The target is a BRO-N domain-containing protein from Enterobacterales.

Target sequence: MKTVAKTELVFHETKFTTAKRNGQIWFTAADLAHALQYANMKSITNLFHQNSDEFSPGMSQVIESVTSGNYRKRVRIFSLRGAHLLAMFARTPIAKEFRQWVLDILERESSPRGLPTEAKLNSICPCCGKPSVIIESRYITRYRTEIISKCERRECPDQLFSSEISFSYYIDKADSLGMDGVIWSLSSGQRERLIRLLSTSM

Starting minibinder sequence: DNMDEVFKELFDTAYRILKARVKKLEKKNNVKFSYGLIGDFEEKNGILNFTFSYIISLDGKVVESGTSTSSMTRKQLLKKLQ

In silico complex, binder last:
Amino acid sequence: MKTVAKTELVFHETKFTTAKRNGQIWFTAADLAHALQYANMKSITNLFHQNSDEFSPGMSQVIESVTSGNYRKRVRIFSLRGAHLLAMFARTPIAKEFRQWVLDILERESSPRGLPTEAKLNSICPCCGKPSVIIESRYITRYRTEIISKCERRECPDQLFSSEISFSYYIDKADSLGMDGVIWSLSSGQRERLIRLLSTSM
Amino acid sequence: DNMDEVFKELFDTAYRILKARVKKLEKKNNVKFSYGLIGDFEEKNGILNFTFSYIISLDGKVVESGTSTSSMTRKQLLKKLQ
């Protein structure tokens, strides 16, 4: 049995031309230049060469790519860790935000990935700001549930806390990133194209 | 291959939803946020699994983040489109 998996990434106005290599996400120098708001990828390669003693082979590599016109070209790529380190040397205002985004991706990539069945509820420790373990759910009414959570970090002075899930209001599908919202937001042309793609692949 | 294009279209739409939401927040708060989207797709045992995770940040701090997941068969997805 064969599992098909794909990942897409966008930061701000930059849609990365990414594919996983050996299970890891890699960015091109050109995409990093765009994300960090440099004029061209030479700024990225210069930052790398000026600081190359700090990069391991797992952080940056040179690969061969076929460019337009079918000429062979060497392209520098960076892993998530390599991109984060590179952004430490960047002097652009957006570099700080980019580093935070990469760290968030790294945290998500370190979590086990299986067949998801439902979204996870985050119960955030008010002391340290990190996720906690939900240990008890108390039904109050059909509109209100109390959740008891435990922060497992020993540094926090208080580890048990109460939170509440309450009904607030119905939302417009156009504001939802759930599949119903995404499908609702498709144009007629997009919808027709997707129907064709799904029908012809069956 | 066709599912690659299906996923890409759904991801691009999810990003447009996020972008529109961020622009509303920027107008309301008179600031400029940074934001990003991760989309994952997996087909296993005939089940399509989509995950869209987003982050919105300001001054290097996460202001909002979240995840949506959806699981369905190709037939169920086709029905939702029709």

All structures and outcomes described here are computed predictions, and none has been tested experimentally.

## Variant 1: position 38

The first mutation is I to T at position 38, in the binder's first strand, where isoleucine packs against target T7, L9 and R108. The predicted result is a probable loss of affinity, so the starting design remains the current lead.

Threonine makes no lasting target contact, the binder shifts, and its F7 and F11 lose some packing. A small polar side chain probably cannot fill this partly hydrophobic site.

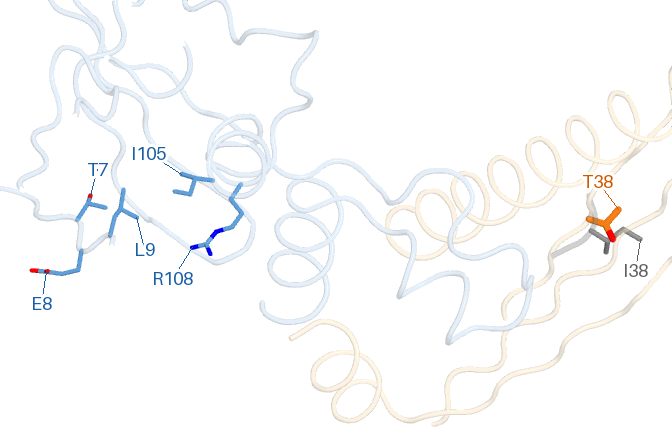
I to T at position 38 near target T7, L9 and R108, with the old side chain gray, the new one orange and target residues blue. In every panel, a dashed line is a polar contact in that particular model; the discussion ignores those that don't recur across predictions.

## Variant 2: position 4

D to N at position 4 neutralizes a first-helix residue that rests against target K6. The modelled interface is likely as good as that of the current lead, and the mutation is not kept.

Asparagine only grazes target V4 and K6, suggesting that the aspartate's charge and packing contribute little at this stage.

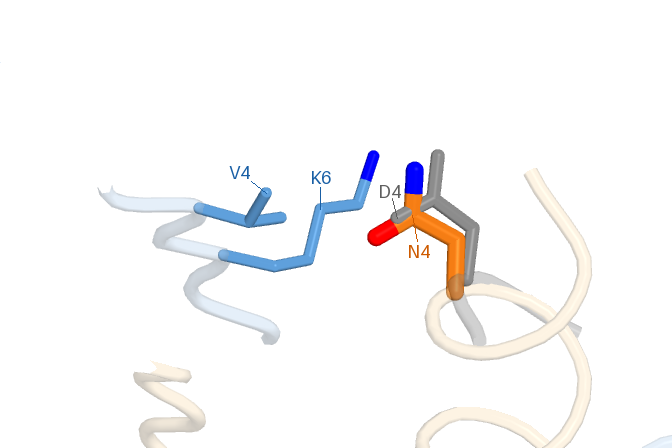
D to N at position 4, beside target V4 and K6.

## Variant 3: positions 4, 17 and 41

This variant combines D to N at position 4, I to V at position 17 and F to P at position 41. In the binder's first helix, D4 touches target K6, and I17 touches target D175, S176, L177, V182 and S185. In its first strand, F41 forms a backbone hydrogen bond with target K6. Introduced into the current lead, the mutations produce a predicted loss in binding and are dropped.

The binder can no longer be placed reliably. Proline lacks an amide hydrogen and may disrupt strand pairing, while valine offers less packing surface, but their effects cannot be separated.

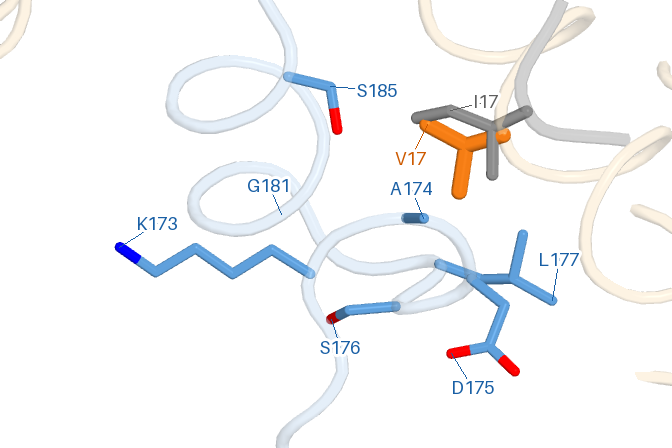
I to V at position 17, near target D175, S176, L177 and S185.

## Variant 4: position 81

L to M at position 81 alters the binder's second helix, where leucine lies against target I183, R191, L194 and I195. The prediction suggests no real difference in affinity, and leucine stays.

Methionine keeps a backbone hydrogen bond to target R191 and packs against I183, L194, I195 and L198. This patch appears to accept either similarly sized hydrophobic side chain.

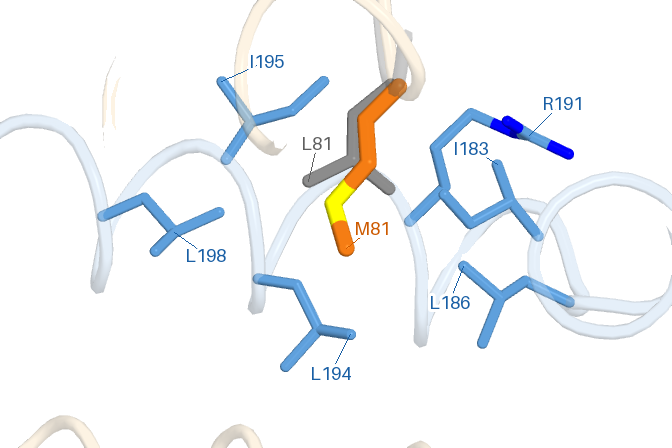
L to M at position 81, among target I183, L194, I195 and L198.

## Variant 5: position 7

F to Q at position 7 replaces a first-helix ring lying along target K6, T7 and E8. The computed interface is likely worse than that of the current lead, which is retained.

Glutamine merely brushes target V4 and K6. Binder F11 picks up target K6 and T7 but loses L9. The broad ring probably covers this target strand better than a flexible amide can.

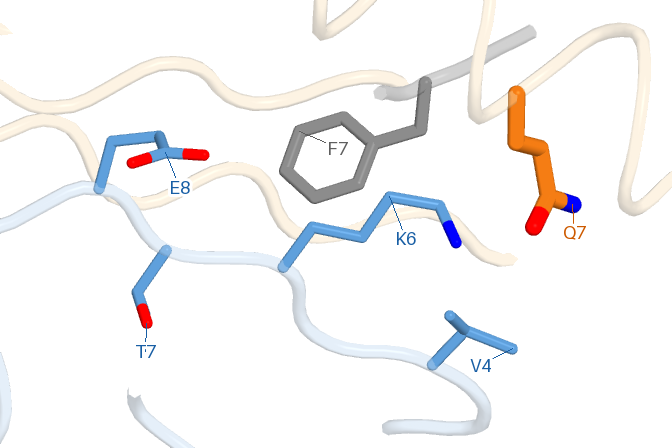
F to Q at position 7, beside target K6, T7 and E8.

## Variant 6: position 54

Y to R at position 54 changes a second-strand residue that contacts target L177. In the current lead, it produces no net change in predicted binding and is not adopted.

Arginine also touches target L177, so its aliphatic stem may stand in for the ring.

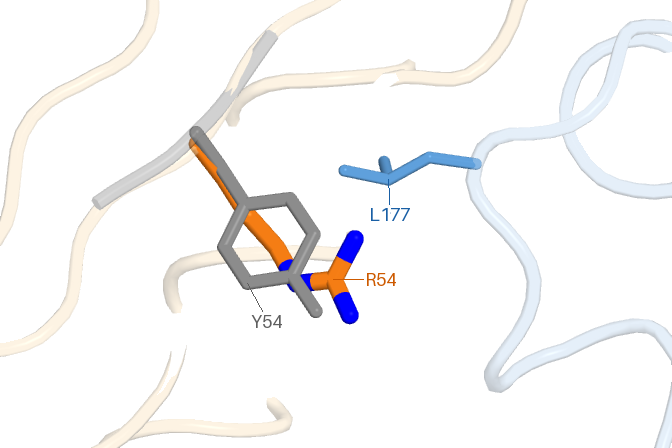
Y to R at position 54, next to target L177.

## Variant 7: position 9

The mutation is E to V at position 9, in the first helix. Glutamate hydrogen-bonds to target Q190, forms a salt bridge with R193 and touches L194. Predicted affinity is probably unchanged, and glutamate stays.

Valine packs against target Q190 and L194 without the polar bonds. Nonpolar contact may compensate, or those bonds may be worth little in competition with water.

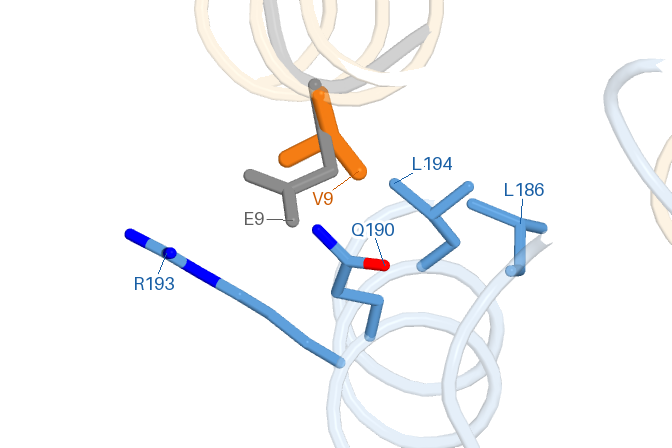
E to V at position 9, near target Q190, R193 and L194.

## Variant 8: positions 6, 38 and 69

This variant carries V to I at position 6, I to M at position 38 and T to V at position 69. Binder V6, in the first helix, touches target L194, L197 and L198. Binder I38 touches target T7, L9 and R108, and T69, in the binder's third strand, touches target P116. The modelled interface is likely better, and the variant becomes the current lead.

Binder I6 keeps the same partners, M38 adds target I105, and V69 adds target T117 and E118. More extensive packing plausibly explains the gain, though no single mutation can be credited.

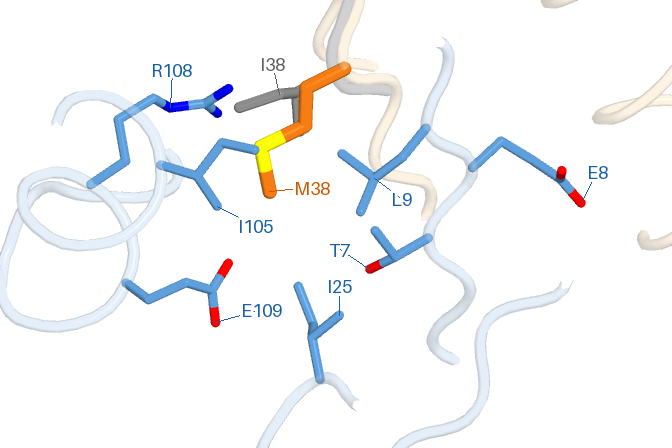
I to M at position 38, among target T7, L9, I105 and R108.

## Variant 9: position 81

L to D at position 81 replaces the leucine contacting target I183, L194 and I195. Introduced into the current lead, it produces a large predicted loss in binding and is rejected.

No reliable binding arrangement emerges. Given that methionine is tolerated, the likely cause is the cost of burying a short, charged side chain against a hydrophobic surface.

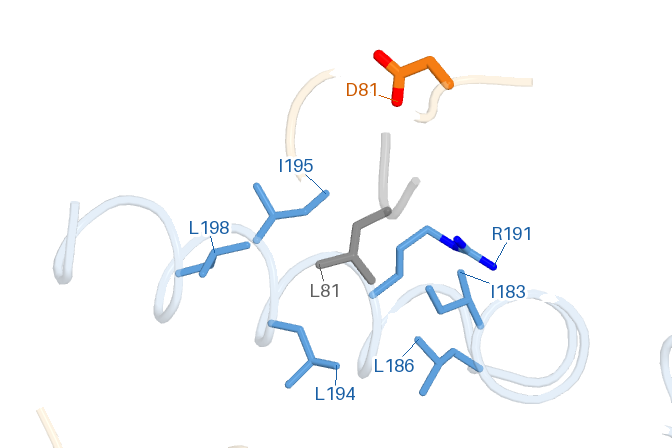
L to D at position 81, overlaid on the earlier design's pose near target I183, L194 and I195.

## Variant 10: positions 11, 38 and 78

The mutations are F to V at position 11, M to E at position 38 and L to W at position 78. Binder F11, in the first helix, covers target E8, L9 and V10, and binder M38 meets target T7, L9, I105 and R108. In the second helix, L78 touches target I195 and L198. The prediction points to a large drop in affinity, and the current lead stands.

Binder V11 retains only target E8, E38 packs only against target L9, and W78 trades target I195 for M202. Lost packing and repulsion between binder E38 and nearby target E109 may both contribute.

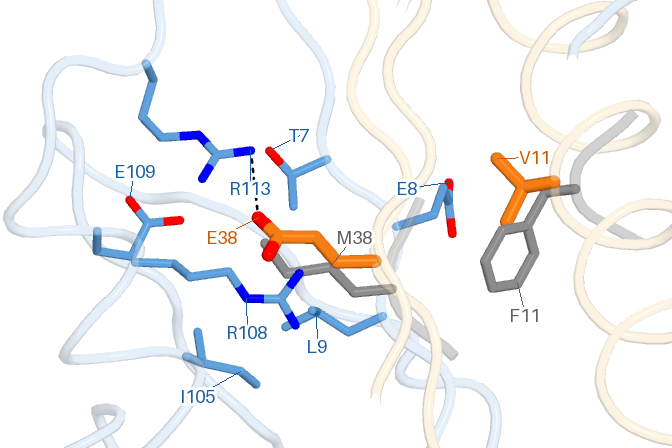
M to E at position 38 and F to V at position 11, near target E8, L9, I105 and E109.

## Variant 11: position 41

F to W at position 41 enlarges a first-strand residue that packs against target K6 and pairs with its backbone. The computed interface is likely better than that of the current lead, and the mutation is carried forward.

Tryptophan keeps both interactions. Elsewhere, binder E42 gains a hydrogen bond to the backbone of target L115 and binder V69 reaches target A119, while backbone pairing with target V4 is lost. The larger ring may settle the binder toward the target's L115 loop, but its own contacts do not explain the gain.

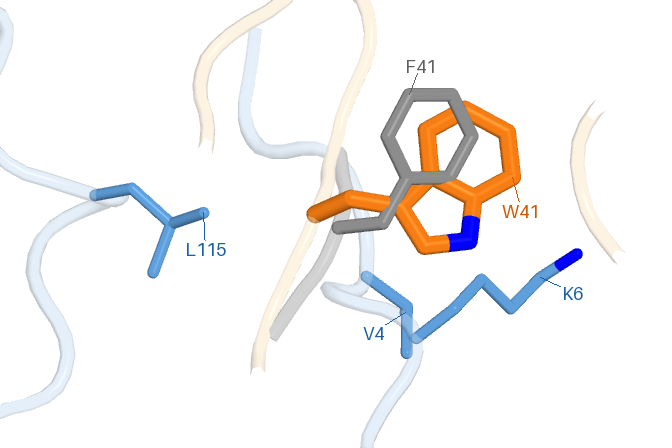
F to W at position 41, with target V4, K6 and L115.

## Variant 12: position 40

D to E at position 40 lengthens a first-strand acid. Aspartate hydrogen-bonds to target T7, packs against T7 and L115, forms a salt bridge with R108 and lies near E109. Added to the current lead, the mutation produces a predicted gain in binding and is kept.

Glutamate loses the salt bridge but keeps the other contacts, and binder V62 now touches target Q100. These changes offer no clear explanation for the improvement.

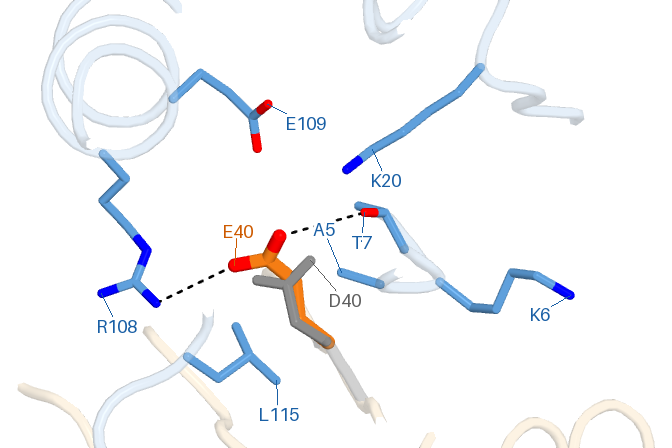
D to E at position 40, near target T7, R108, E109 and L115.

## Variant 13: positions 40, 69 and 78

This variant combines E to Q at position 40, V to M at position 69 and L to N at position 78. Binder E40 contacts target T7 and L115, V69 lies along target P116 through A119, and L78 touches target I195 and L198. Predicted affinity is probably much lower, and none of the mutations is kept.

Binder Q40 loses target L115, M69 loses target T117 and E118, and N78 loses target I195. Thinner packing across these sites is a plausible cause, with each mutation's share unknown.

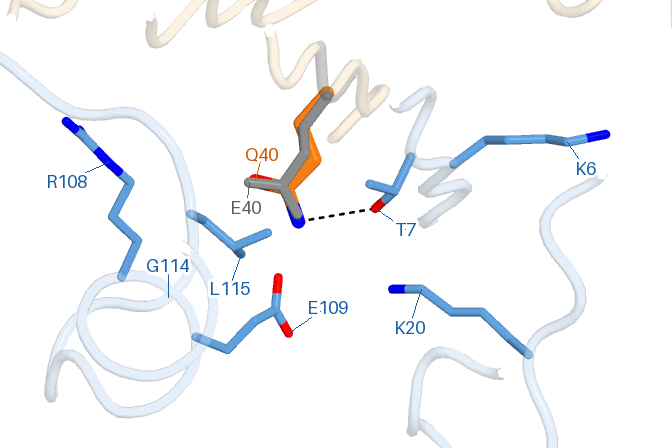
E to Q at position 40, near target T7, E109 and L115.

## Variant 14: position 69

V to R at position 69 replaces the valine lying along target P116, T117, E118 and A119. The modelled interface is likely far worse than that of the current lead, so valine stays.

Arginine scarcely reaches target T117, and binder E40 and E42 both lose contact with target L115. The long, charged side chain seems to prevent this loop from seating against the binder, despite the nearby acidic target E118.

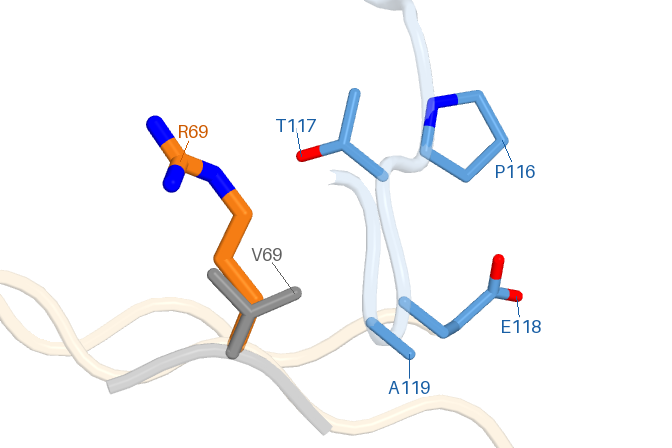
V to R at position 69, beside target P116 through A119.

## Variant 15: positions 11, 71 and 81

The mutations are F to N at position 11, S to L at position 71 and L to Q at position 81. Binder F11 covers target E8 through V10, third-strand S71 hydrogen-bonds to the backbone of target T117, and L81 touches target I183, L194 and I195. Placed in the current lead, they produce a predicted loss in binding and are discarded.

Binder N11 keeps only target E8, L71 exchanges the hydrogen bond for packing, and Q81 loses target I183. The amides probably suit these nonpolar contacts poorly, although the missing hydrogen bond may also matter.

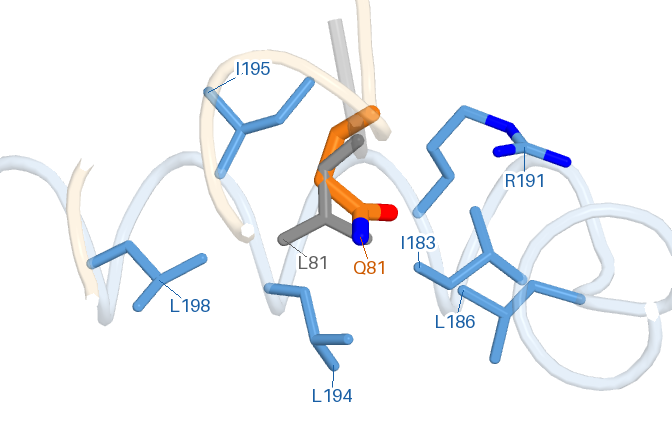
L to Q at position 81, among target I183, L194 and I195.

## Variant 16: position 52

F to W at position 52 enlarges a second-strand ring resting on target M179 and V182. The prediction indicates a probable loss of affinity, and phenylalanine stays.

Tryptophan keeps target M179, touches L177 and hydrogen-bonds to its backbone, but loses V182. The new bond apparently does not make up for a poorer hydrophobic fit.

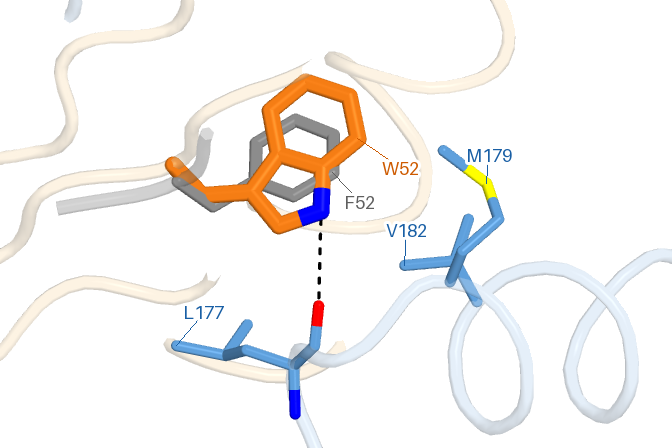
F to W at position 52, with target L177, M179 and V182.

## Variant 17: positions 43, 77 and 78

This variant carries E to D at position 43, L to A at position 77 and L to S at position 78. Binder E43, in the first strand, only skims target T3. Both second-helix leucines touch target L198, and L78 also meets target I195. The computed interface is likely worse than that of the current lead, which is unchanged.

Binder D43 pairs with the backbone of target V4, but A77 and S78 hardly reach the target. Lost leucine packing probably outweighs the added pairing.

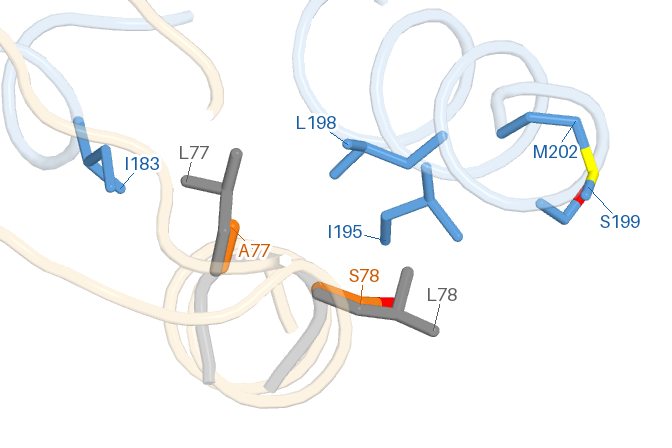
L to S at position 78 and L to A at position 77, near target I195 and L198.

## The resulting design

The best design is variant 12, which is predicted to bind far better than the start and has a confidently modelled interface. It carries V to I at position 6, I to M at position 38, D to E at position 40, F to W at position 41 and T to V at position 69.

Final sequence: DNMDEIFKELFDTAYRILKARVKKLEKKNNVKFSYGLMGEWEEKNGILNFTFSYIISLDGKVVESGTSVSSMTRKQLLKKLQ

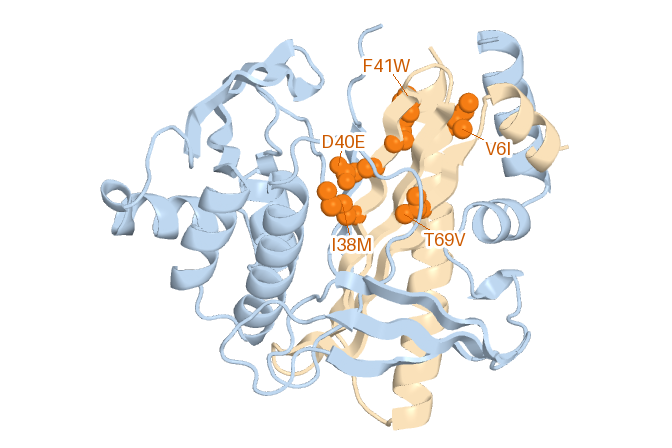
The final complex, with the target pale blue, the binder pale orange and side chains that differ from the start as orange spheres.

The predictions favor hydrophobic coverage of target M179, V182, I183, L194, I195 and L198, supplied by binder I6, L10, F52, L77, L78 and L81. Position 81 accepts leucine or methionine but not aspartate, and position 52 prefers phenylalanine to tryptophan.

Along target K6 through H12, they favor backbone pairing with the binder's first strand, supported by aromatic rings at binder positions 7 and 41, and probably 11. Tryptophan is preferred at 41, a sizeable hydrophobic residue at 38, and glutamate over aspartate at 40. Compact valine at binder position 69 suits the target loop from P116 to A119.

Binder positions 4, 9 and 54 tolerate the single substitutions tried. The predictions argue against threonine at 38, glutamine at 7 and arginine at 69. Less certainly, because these changes come with others, they also disfavor proline in the pairing strand and small or polar residues at 11, 77 and 78.